# Fitting a minibinder to a TipAS domain

A site made of exposed aliphatic side chains and tyrosines, with polar groups scattered among them, asks a binder to cover greasy surface without stranding hydrogen-bonding partners. That was the problem posed by the TipAS antibiotic-recognition domain-containing protein of Coprococcus hominis, of which this sequence may be a single domain.

Target sequence: MKKVLTPTLRNSLSGDAQNLVKRIQEYITQNLYTCTNKILRGLGKMYSGGGDITTNIDAYGGEGTAIFVANAIEIYCDNAE

Starting minibinder, 84 residues: LEELIRELENVIENAPDKESIKDALKKIARKIEEMQKKSGDESKKVFLILIQLNPILALMEFQDSVEKLKNAIKRLAKIVKKLQ

Predicted structure:
């Protein structure tokens, strides 16, 4: 189950939101390909881009889920630099 | 799910370049979105497939190696087979 489906994370700066992003990156790295912070930023931009991807995530996780995750990813990647 | 697996495998075997892979994955993503809209018991499985396809689409903006892109798609196909 993907943690992006938890709409209870209301603050993208929170430790829980940052841990969620770390787990997402670890999952992709372990299961698909080595997910660098550059690639992770791109994924976040896809989530907040407003297209079908944003709509699908919000339909499953609740309104604002995609934007919340996208913001958390940006903060995570900014802190790692 | 059998149709999605076949399409992923077709991309692995037949797509000659990065642009062909990108086009094929976008088409697959649209099919998954339609399946999600029609969802009943399969909704969760279909969504899990979709959210794993998104990282592969993101990878394409940074990876030019067709081999590496196809390897990531192969791993996704393996995950989809487990969801059956």
């Amino acid at each position: 189950m993907k943690k992006v489906l938890t709409p209870t994370l209301r603050n993208s700066l929170s430790g829980d939101a940052q841990n969620l992003v770390k787990r997402i990156q670890e999952y992709i790295t372990q299961n698909l390909y080595t997910c660098t912070n550059k690639i992770l930023r791109g994924l976040g931009k896809m989530y907040s881009g407003g297209g079908d991807i944003t709509t699908n995530i919000d339909a499953y996780g609740g309104e604002g889920t995609a934007i919340f995750v996208a913001n958390a990813i940006e903060i995570y990647c900014d802190n790692a630099e | 799910l059998e149709e999605l697996i076949r399409e992923l495998e077709n991309v692995i075997e037949n797509a000659p370049d990065k642009e062909s892979i990108k086009d094929a994955l976008k088409k697959i993503a649209r099919k998954i979105e339609e399946m999600q809209k029609k969802s009943g018991d399969e909704s969760k499985k279909v969504f899990l497939i979709l959210i794993q396809l998104n990282p592969i689409l993101a990878l394409m903006e940074f990876q030019d190696s067709v081999e590496k892109l196809k390897n990531a798609i192969k791993r996704l196909a393996k995950i989809v087979k487990k969801l059956q």

All structures and outcomes were computed, not measured, with each mutation's effect inferred from a model's assessment of the predicted interface.

The binder's third helix made most of the starting contacts, running from Phe47, against target Ile57 and Tyr60, to Phe62, against target Lys38 and Ile39. From the second helix, Glu33 hydrogen-bonded to target Asn56. From the fourth, Arg75 bonded to the backbone of target Gln30 and Asn31. Each variant mutated the best binder so far, called the working design, and was compared with it.

## Around the target's Leu32 and Tyr33

Carrying Leu76Ile, the binder was predicted to attach far less firmly. Leu76, in the fourth helix, had only grazed target Leu32, yet the variant could not be placed with confidence. So faint a contact does not explain the loss, though a beta-branched side chain may have disturbed the binder's own packing.

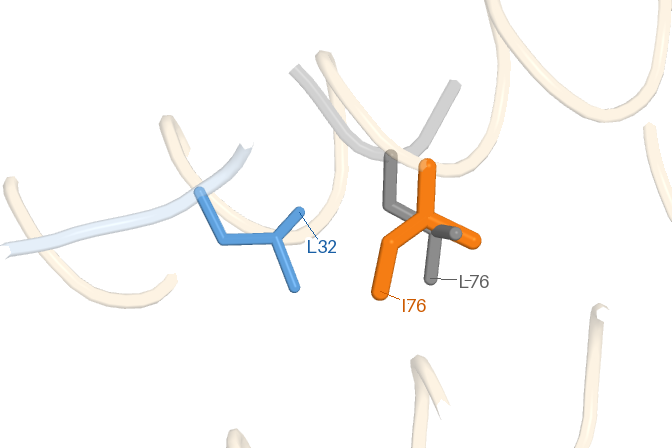
Leu76Ile beside target Leu32, with the old side chain gray, the new one orange and target residues blue. The close-ups each come from a single predicted structure, whose polar contacts are dashed; the text counts only contacts that most of the models share.

Gln36Met, Lys44Arg and Pro55Ala together were computed to be strongly positive for binding, and became the working design. Met36, in the second helix, settled against target Asn56 and Arg44, in the third, against target Tyr60, where their predecessors had hardly reached. Ala55 gave up proline's contact with target Leu43 but kept target Ile28 and the backbone hydrogen bond to target Tyr33. Removing a mid-helix proline may have steadied the helix, but the credit belongs to the set.

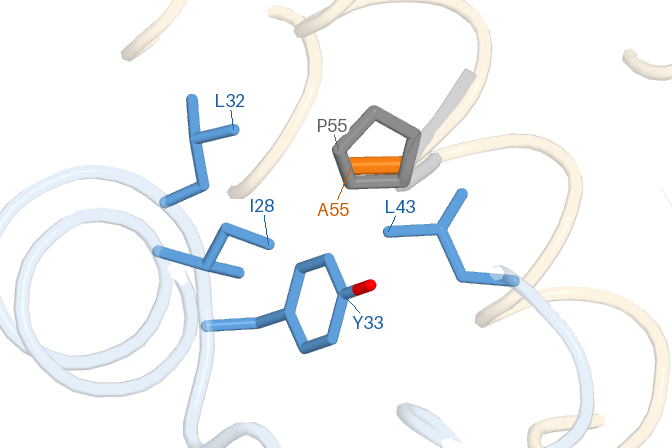
Pro55Ala with target Ile28, Leu32, Tyr33 and Leu43.

Against the working design, Glu33His with Phe62Met was predicted to leave a much poorer binder. Glu33 had bonded to target Asn56, despite the like charge of target Asp52 nearby, and Phe62 had rested on target Lys38 and Ile39. No reliable binding geometry emerged, so the two mutations could not be judged separately.

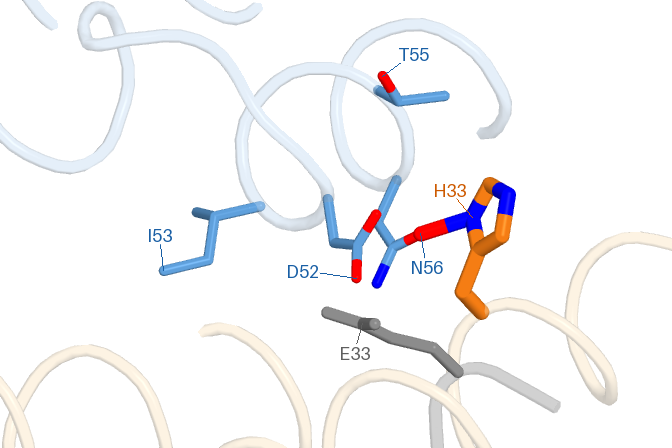
Glu33His with target Asp52, Ile53 and Asn56.

Asn54Trp, Leu57Met and Arg75His likely made the binder much looser. Trp54 added target Tyr47 and Ile57 to the asparagine's partners, Met46 and Ile53, while Met57 had no persistent contact. His75 stayed against target Asn31 and Leu32 but lost arginine's backbone hydrogen bonds. Those bonds, or crowding by the indole, could account for the loss.

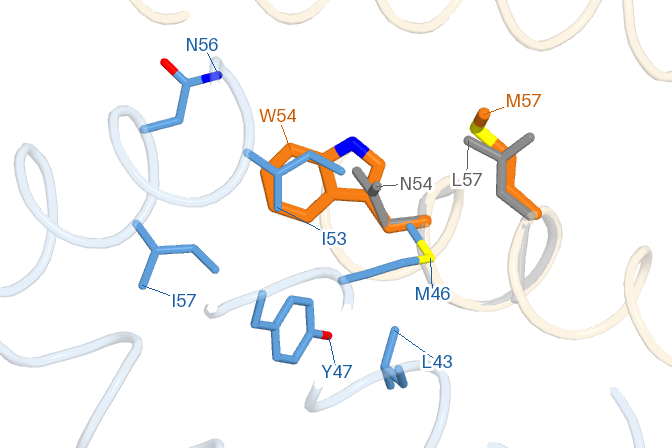
Asn54Trp and Leu57Met with target Met46, Tyr47, Ile53 and Ile57.

After Gln52Ser, the binder showed a predicted gain in affinity, and the mutation was carried forward. Serine, in the third helix, kept the hydrogen bond to target Tyr27 while shedding glutamine's packing against that ring and target Leu32. Binder Leu48 now lay against the tyrosine. The shorter side chain probably made the bond with less flexibility to lose, and may have let its neighbor approach.

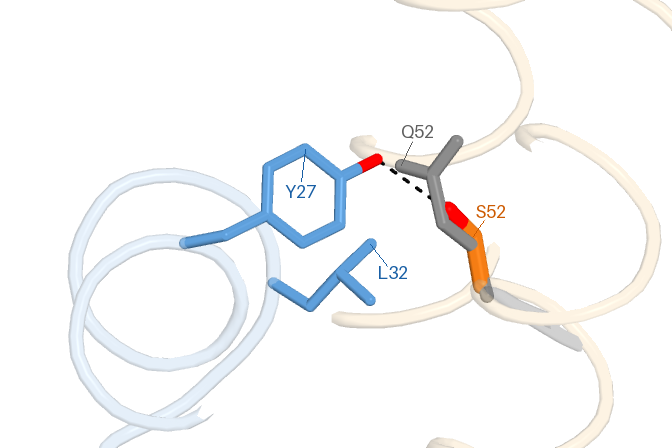
Gln52Ser with target Tyr27 and Leu32.

## Along the binder's third helix

With Arg44Leu and Phe62Gln, the binder was expected to hold on far less firmly. Leu44 packed against target Tyr60, which the arginine by then only brushed. Gln62 retained target Lys38 and Ile39 and added a hydrogen bond to the lysine. An exposed bond may have been poor compensation for an aromatic ring, though the leucine could also have contributed.

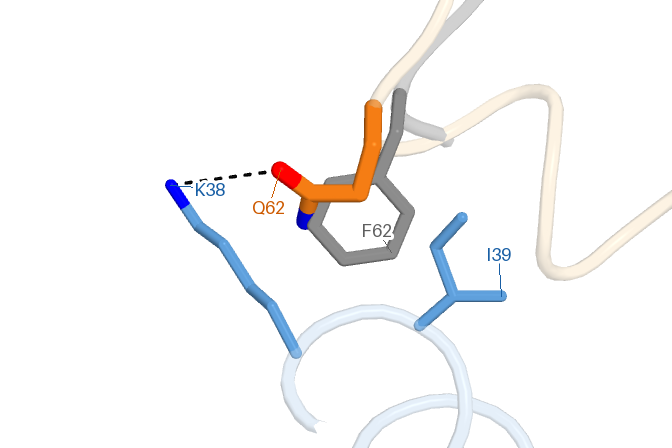
Phe62Gln with target Lys38 and Ile39.

The computed effect of Ile56Val with Phe62Tyr was essentially flat, and the working design stood. Val56 skimmed target Leu32 and Tyr33 as isoleucine had, and Tyr62 covered target Lys38 and Ile39 as phenylalanine had. This fitted the idea that a flat ring suits the isoleucine and the lysine's aliphatic stem.

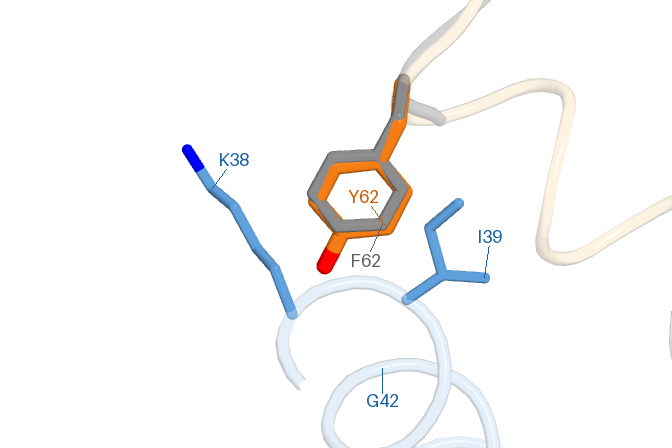
Phe62Tyr with target Lys38, Ile39 and Gly42.

Ala55Trp was predicted to give a far poorer binder than the working design. Alanine had sat against target Ile28 and Tyr33. Tryptophan kept the backbone bond to that tyrosine, reached target Tyr27, Leu32 and Leu43, and hydrogen-bonded to target Tyr47. However, binder Leu48 came off target Tyr27, and Met36 off target Tyr60. The indole probably propped the helices out of their better seating.

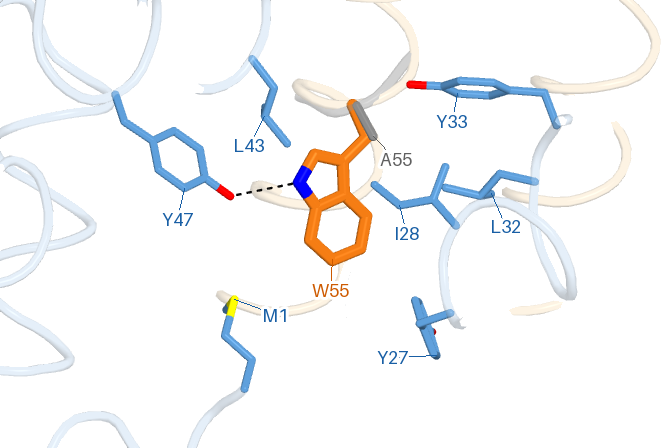
Ala55Trp among target Tyr27, Ile28, Leu32, Tyr33, Leu43 and Tyr47.

Glu33Leu with Phe47Asn likely loosened binding greatly. Leu33 removed the like-charge pairing with target Asp52 and still touched target Asn56, but could not hydrogen-bond to it. Asn47 lost target Ile57 and scarcely reached target Tyr60, both of which phenylalanine had covered. Uncovering that hydrophobic patch was a plausible cause, although it was not tested alone.

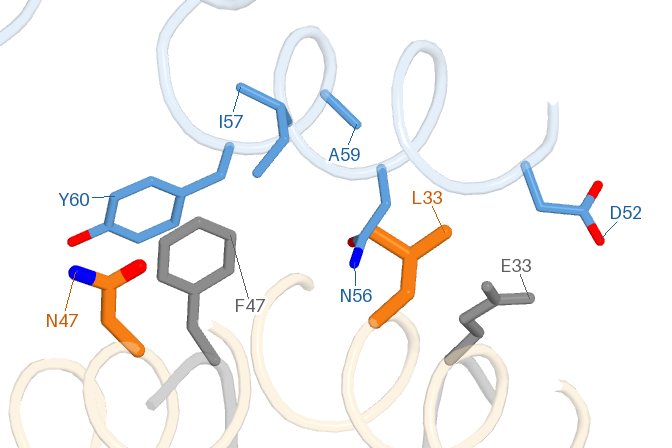
Glu33Leu and Phe47Asn with target Asp52, Asn56, Ile57 and Tyr60.

After Asn54Met and Ala58Leu, predicted affinity fell far below that of the working design. Met54 kept target Ile53 and added Met46. Leu58 spread from alanine's partner, target Leu43, onto Ile39, Gly42 and Met46, while binder Glu33 lost hold of target Asn56. A branched side chain so close to the target helix may have shifted the binder, but methionine's share remained unknown.

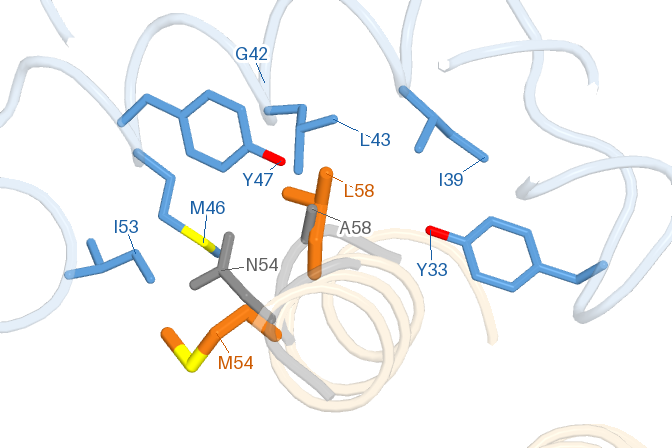
Ala58Leu and Asn54Met with target Ile39, Gly42, Leu43, Met46 and Ile53.

Carrying Leu48Ile, the binder was predicted to attach about as firmly as before, and leucine stayed. Its packing against target Tyr27 dwindled to a glancing touch with isoleucine, suggesting that this contact contributed little by itself.

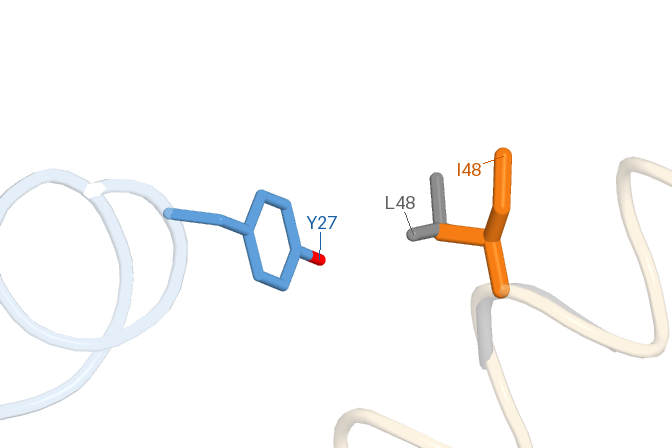
Leu48Ile beside target Tyr27.

Leu50Trp was computed to be roughly neutral for binding and was not kept. Tryptophan retained target Ile53 and Asn56 and extended to target Ile57, but binder Glu33 lost its bond to the asparagine. There was apparently room for the ring, with gains and losses perhaps canceling.

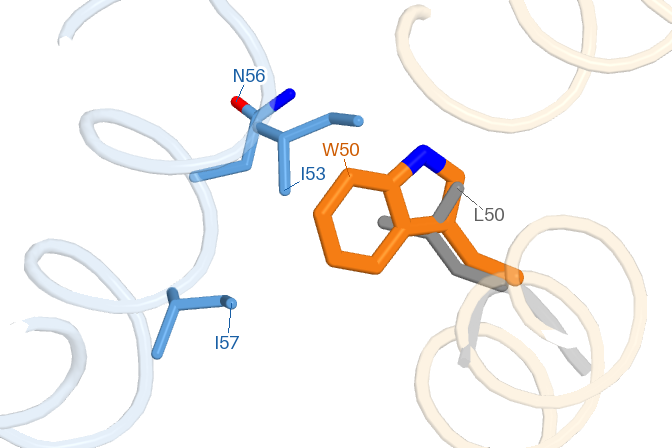
Leu50Trp with target Ile53, Asn56 and Ile57.

Met36Leu with Leu59Ala was predicted to leave a much poorer binder. Leu36 kept target Tyr60 and added Asn56, while Ala59 still met target Tyr33 and also touched Ile39. These contacts offered no clear explanation, though alanine would bury less of the tyrosine than leucine did.

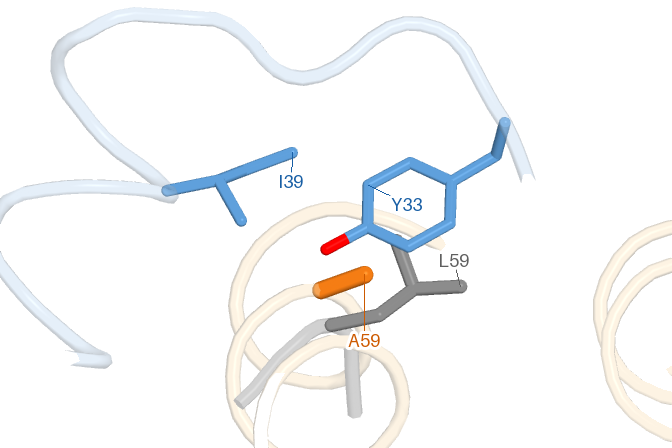
Leu59Ala with target Tyr33 and Ile39.

Ile56Val alone likely made the binder neither tighter nor looser, so isoleucine remained. Both side chains stayed at the margin of target Leu32 and Tyr33, where one carbon apparently mattered little.

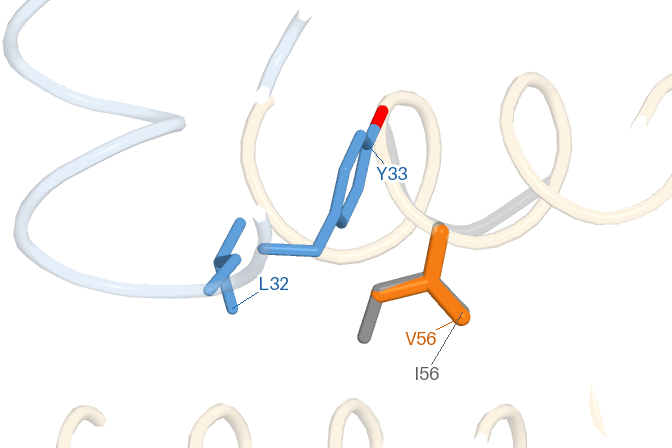
Ile56Val with target Leu32 and Tyr33.

## The target's Met46 and Ile53 patch and the outer contacts

After Asn54Tyr and Leu57Tyr, the model indicated a gain in affinity, and this became the working design. Tyr54 kept target Ile53 and hydrogen-bonded to target Asn56. Tyr57 lay across target Met46 and Ile53, where leucine had only brushed the methionine. Binder Ala58 and Glu61 also met that methionine, while Leu50 lost its contacts. Tyrosine plausibly suited this patch by pairing a ring with a hydroxyl able to reach a polar neighbor, but neither mutation was tested alone.

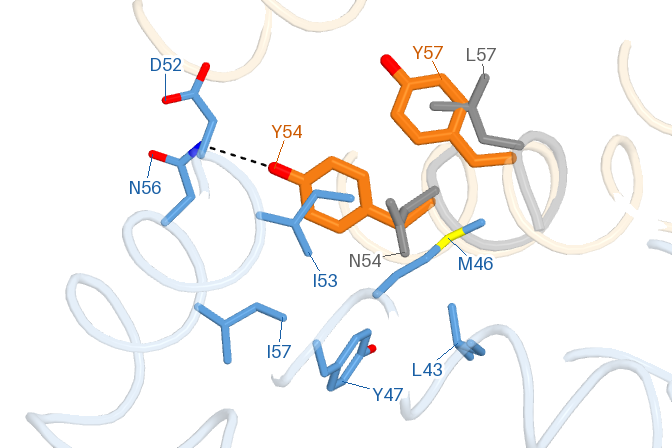
Asn54Tyr and Leu57Tyr with target Met46, Ile53 and Asn56.

With Ala55Lys, Phe62Leu and Leu76Tyr, the binder was expected to attach far less firmly, and the model found no convincing placement. The set put a long, charged side chain where alanine had met target Ile28 and Tyr33, removed the ring from target Lys38 and Ile39, and enlarged the residue near target Leu32. Any of these might have been responsible.

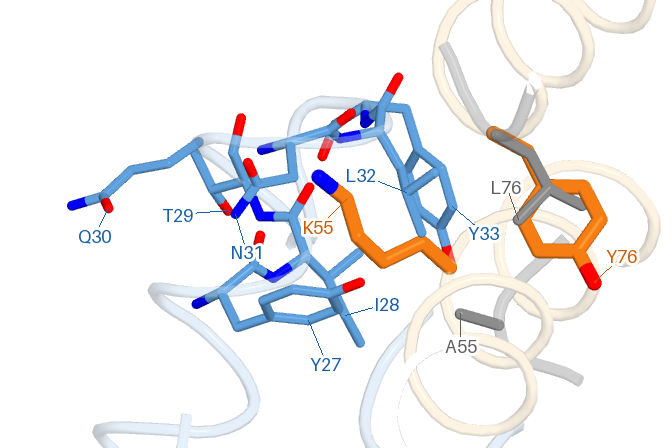
Ala55Lys and Leu76Tyr, laid onto the earlier design's pose, with target Ile28, Leu32 and Tyr33.

Ser43Ala with Lys82Arg was computed to be about flat for binding and was set aside. Alanine, like serine, only skirted target Tyr60. Arg82 just reached target Asn31, where lysine had made no lasting contact. Both positions seemed too peripheral to matter much.

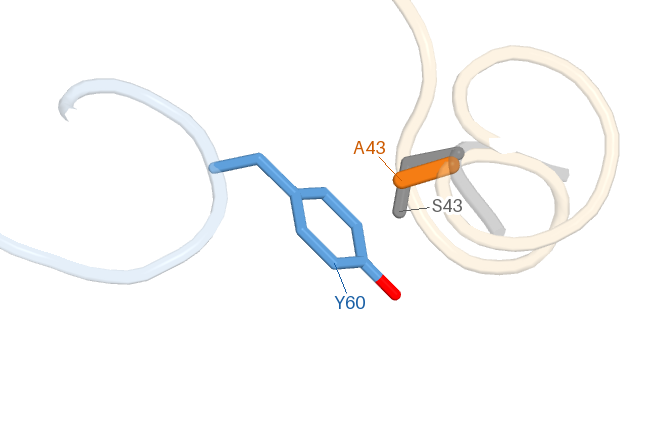
Ser43Ala near target Tyr60.

Ile12Val, Glu33Ala and Ala58Lys were predicted to leave binding about unchanged, and were not kept. Position 12, in the first helix, stayed out of the interface. Ala33 gave up the bond to target Asn56, which therefore looked dispensable here. Lys58 added target Gly42 to alanine's partners, Leu43 and Met46, while binder Tyr57 lost its packing. Unlike the earlier leucine, an unbranched lysine may have been able to bend toward solvent.

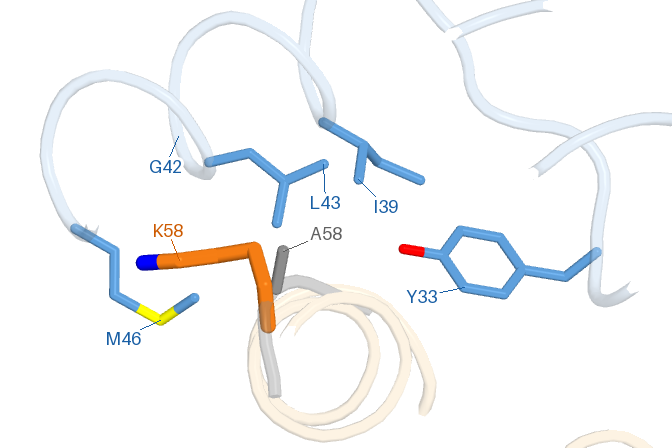
Ala58Lys with target Gly42, Leu43 and Met46.

Ile79Val likely left the binder no tighter and no looser, and isoleucine was retained. In the fourth helix it had packed against target Leu32, whereas valine only grazed target Tyr27, Asn31 and Leu32. That packing appeared to be a minor contribution.

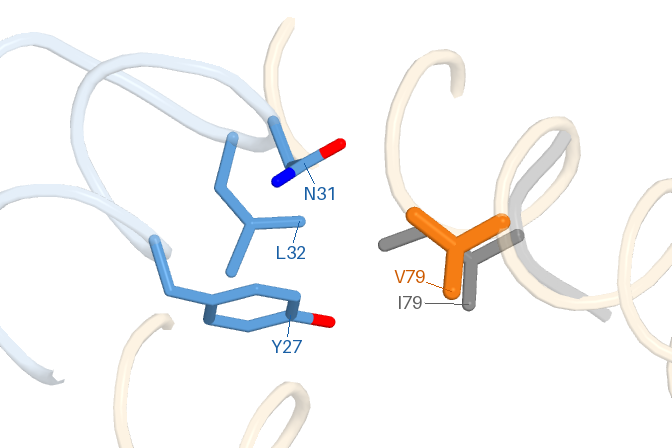
Ile79Val with target Tyr27, Asn31 and Leu32.

## What the site wants

The best design was the variant that introduced the two tyrosines, carrying Gln36Met, Lys44Arg, Gln52Ser, Asn54Tyr, Pro55Ala and Leu57Tyr in all. It was predicted to bind far better than the starting design, with a confidently modeled interface.

Final sequence: LEELIRELENVIENAPDKESIKDALKKIARKIEEMMKKSGDESRKVFLILISLYAIYALMEFQDSVEKLKNAIKRLAKIVKKLQ

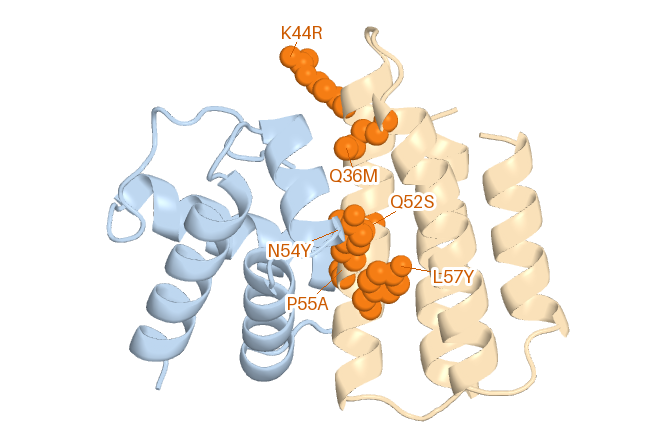
The final complex, with the target pale blue, the binder pale orange and side chains that differ from the start as orange spheres.

The predictions favored an interface carried by the binder's third helix, with small residues at its center. Ser52 supplied a short hydrogen-bonding side chain for target Tyr27, the only improvement isolated to one mutation. Ala55 fitted against target Ile28 and Tyr33, with its backbone bonded to the tyrosine.

Around that center, the favored designs had aromatic rings: phenylalanine at 47 over target Ile57 and Tyr60, tyrosines at 54 and 57 over target Ile53 and Met46, and phenylalanine or tyrosine at 62 over target Lys38 and Ile39. They also kept Met36 near target Asn56, Leu59 against target Tyr33 and Arg75 bonded to the target backbone. The evidence for these choices came from combined mutations. Binder positions 33, 43, 48, 50, 56, 58, 79 and 82 each tolerated at least one substitution.

The predictions argued most directly against tryptophan at 55 and isoleucine at 76, and less directly against losing the rings at 47 and 62 or pairing Met54 with Leu58. Extra contacts were a poor guide, since several variants touched more of the target and were predicted to bind much worse.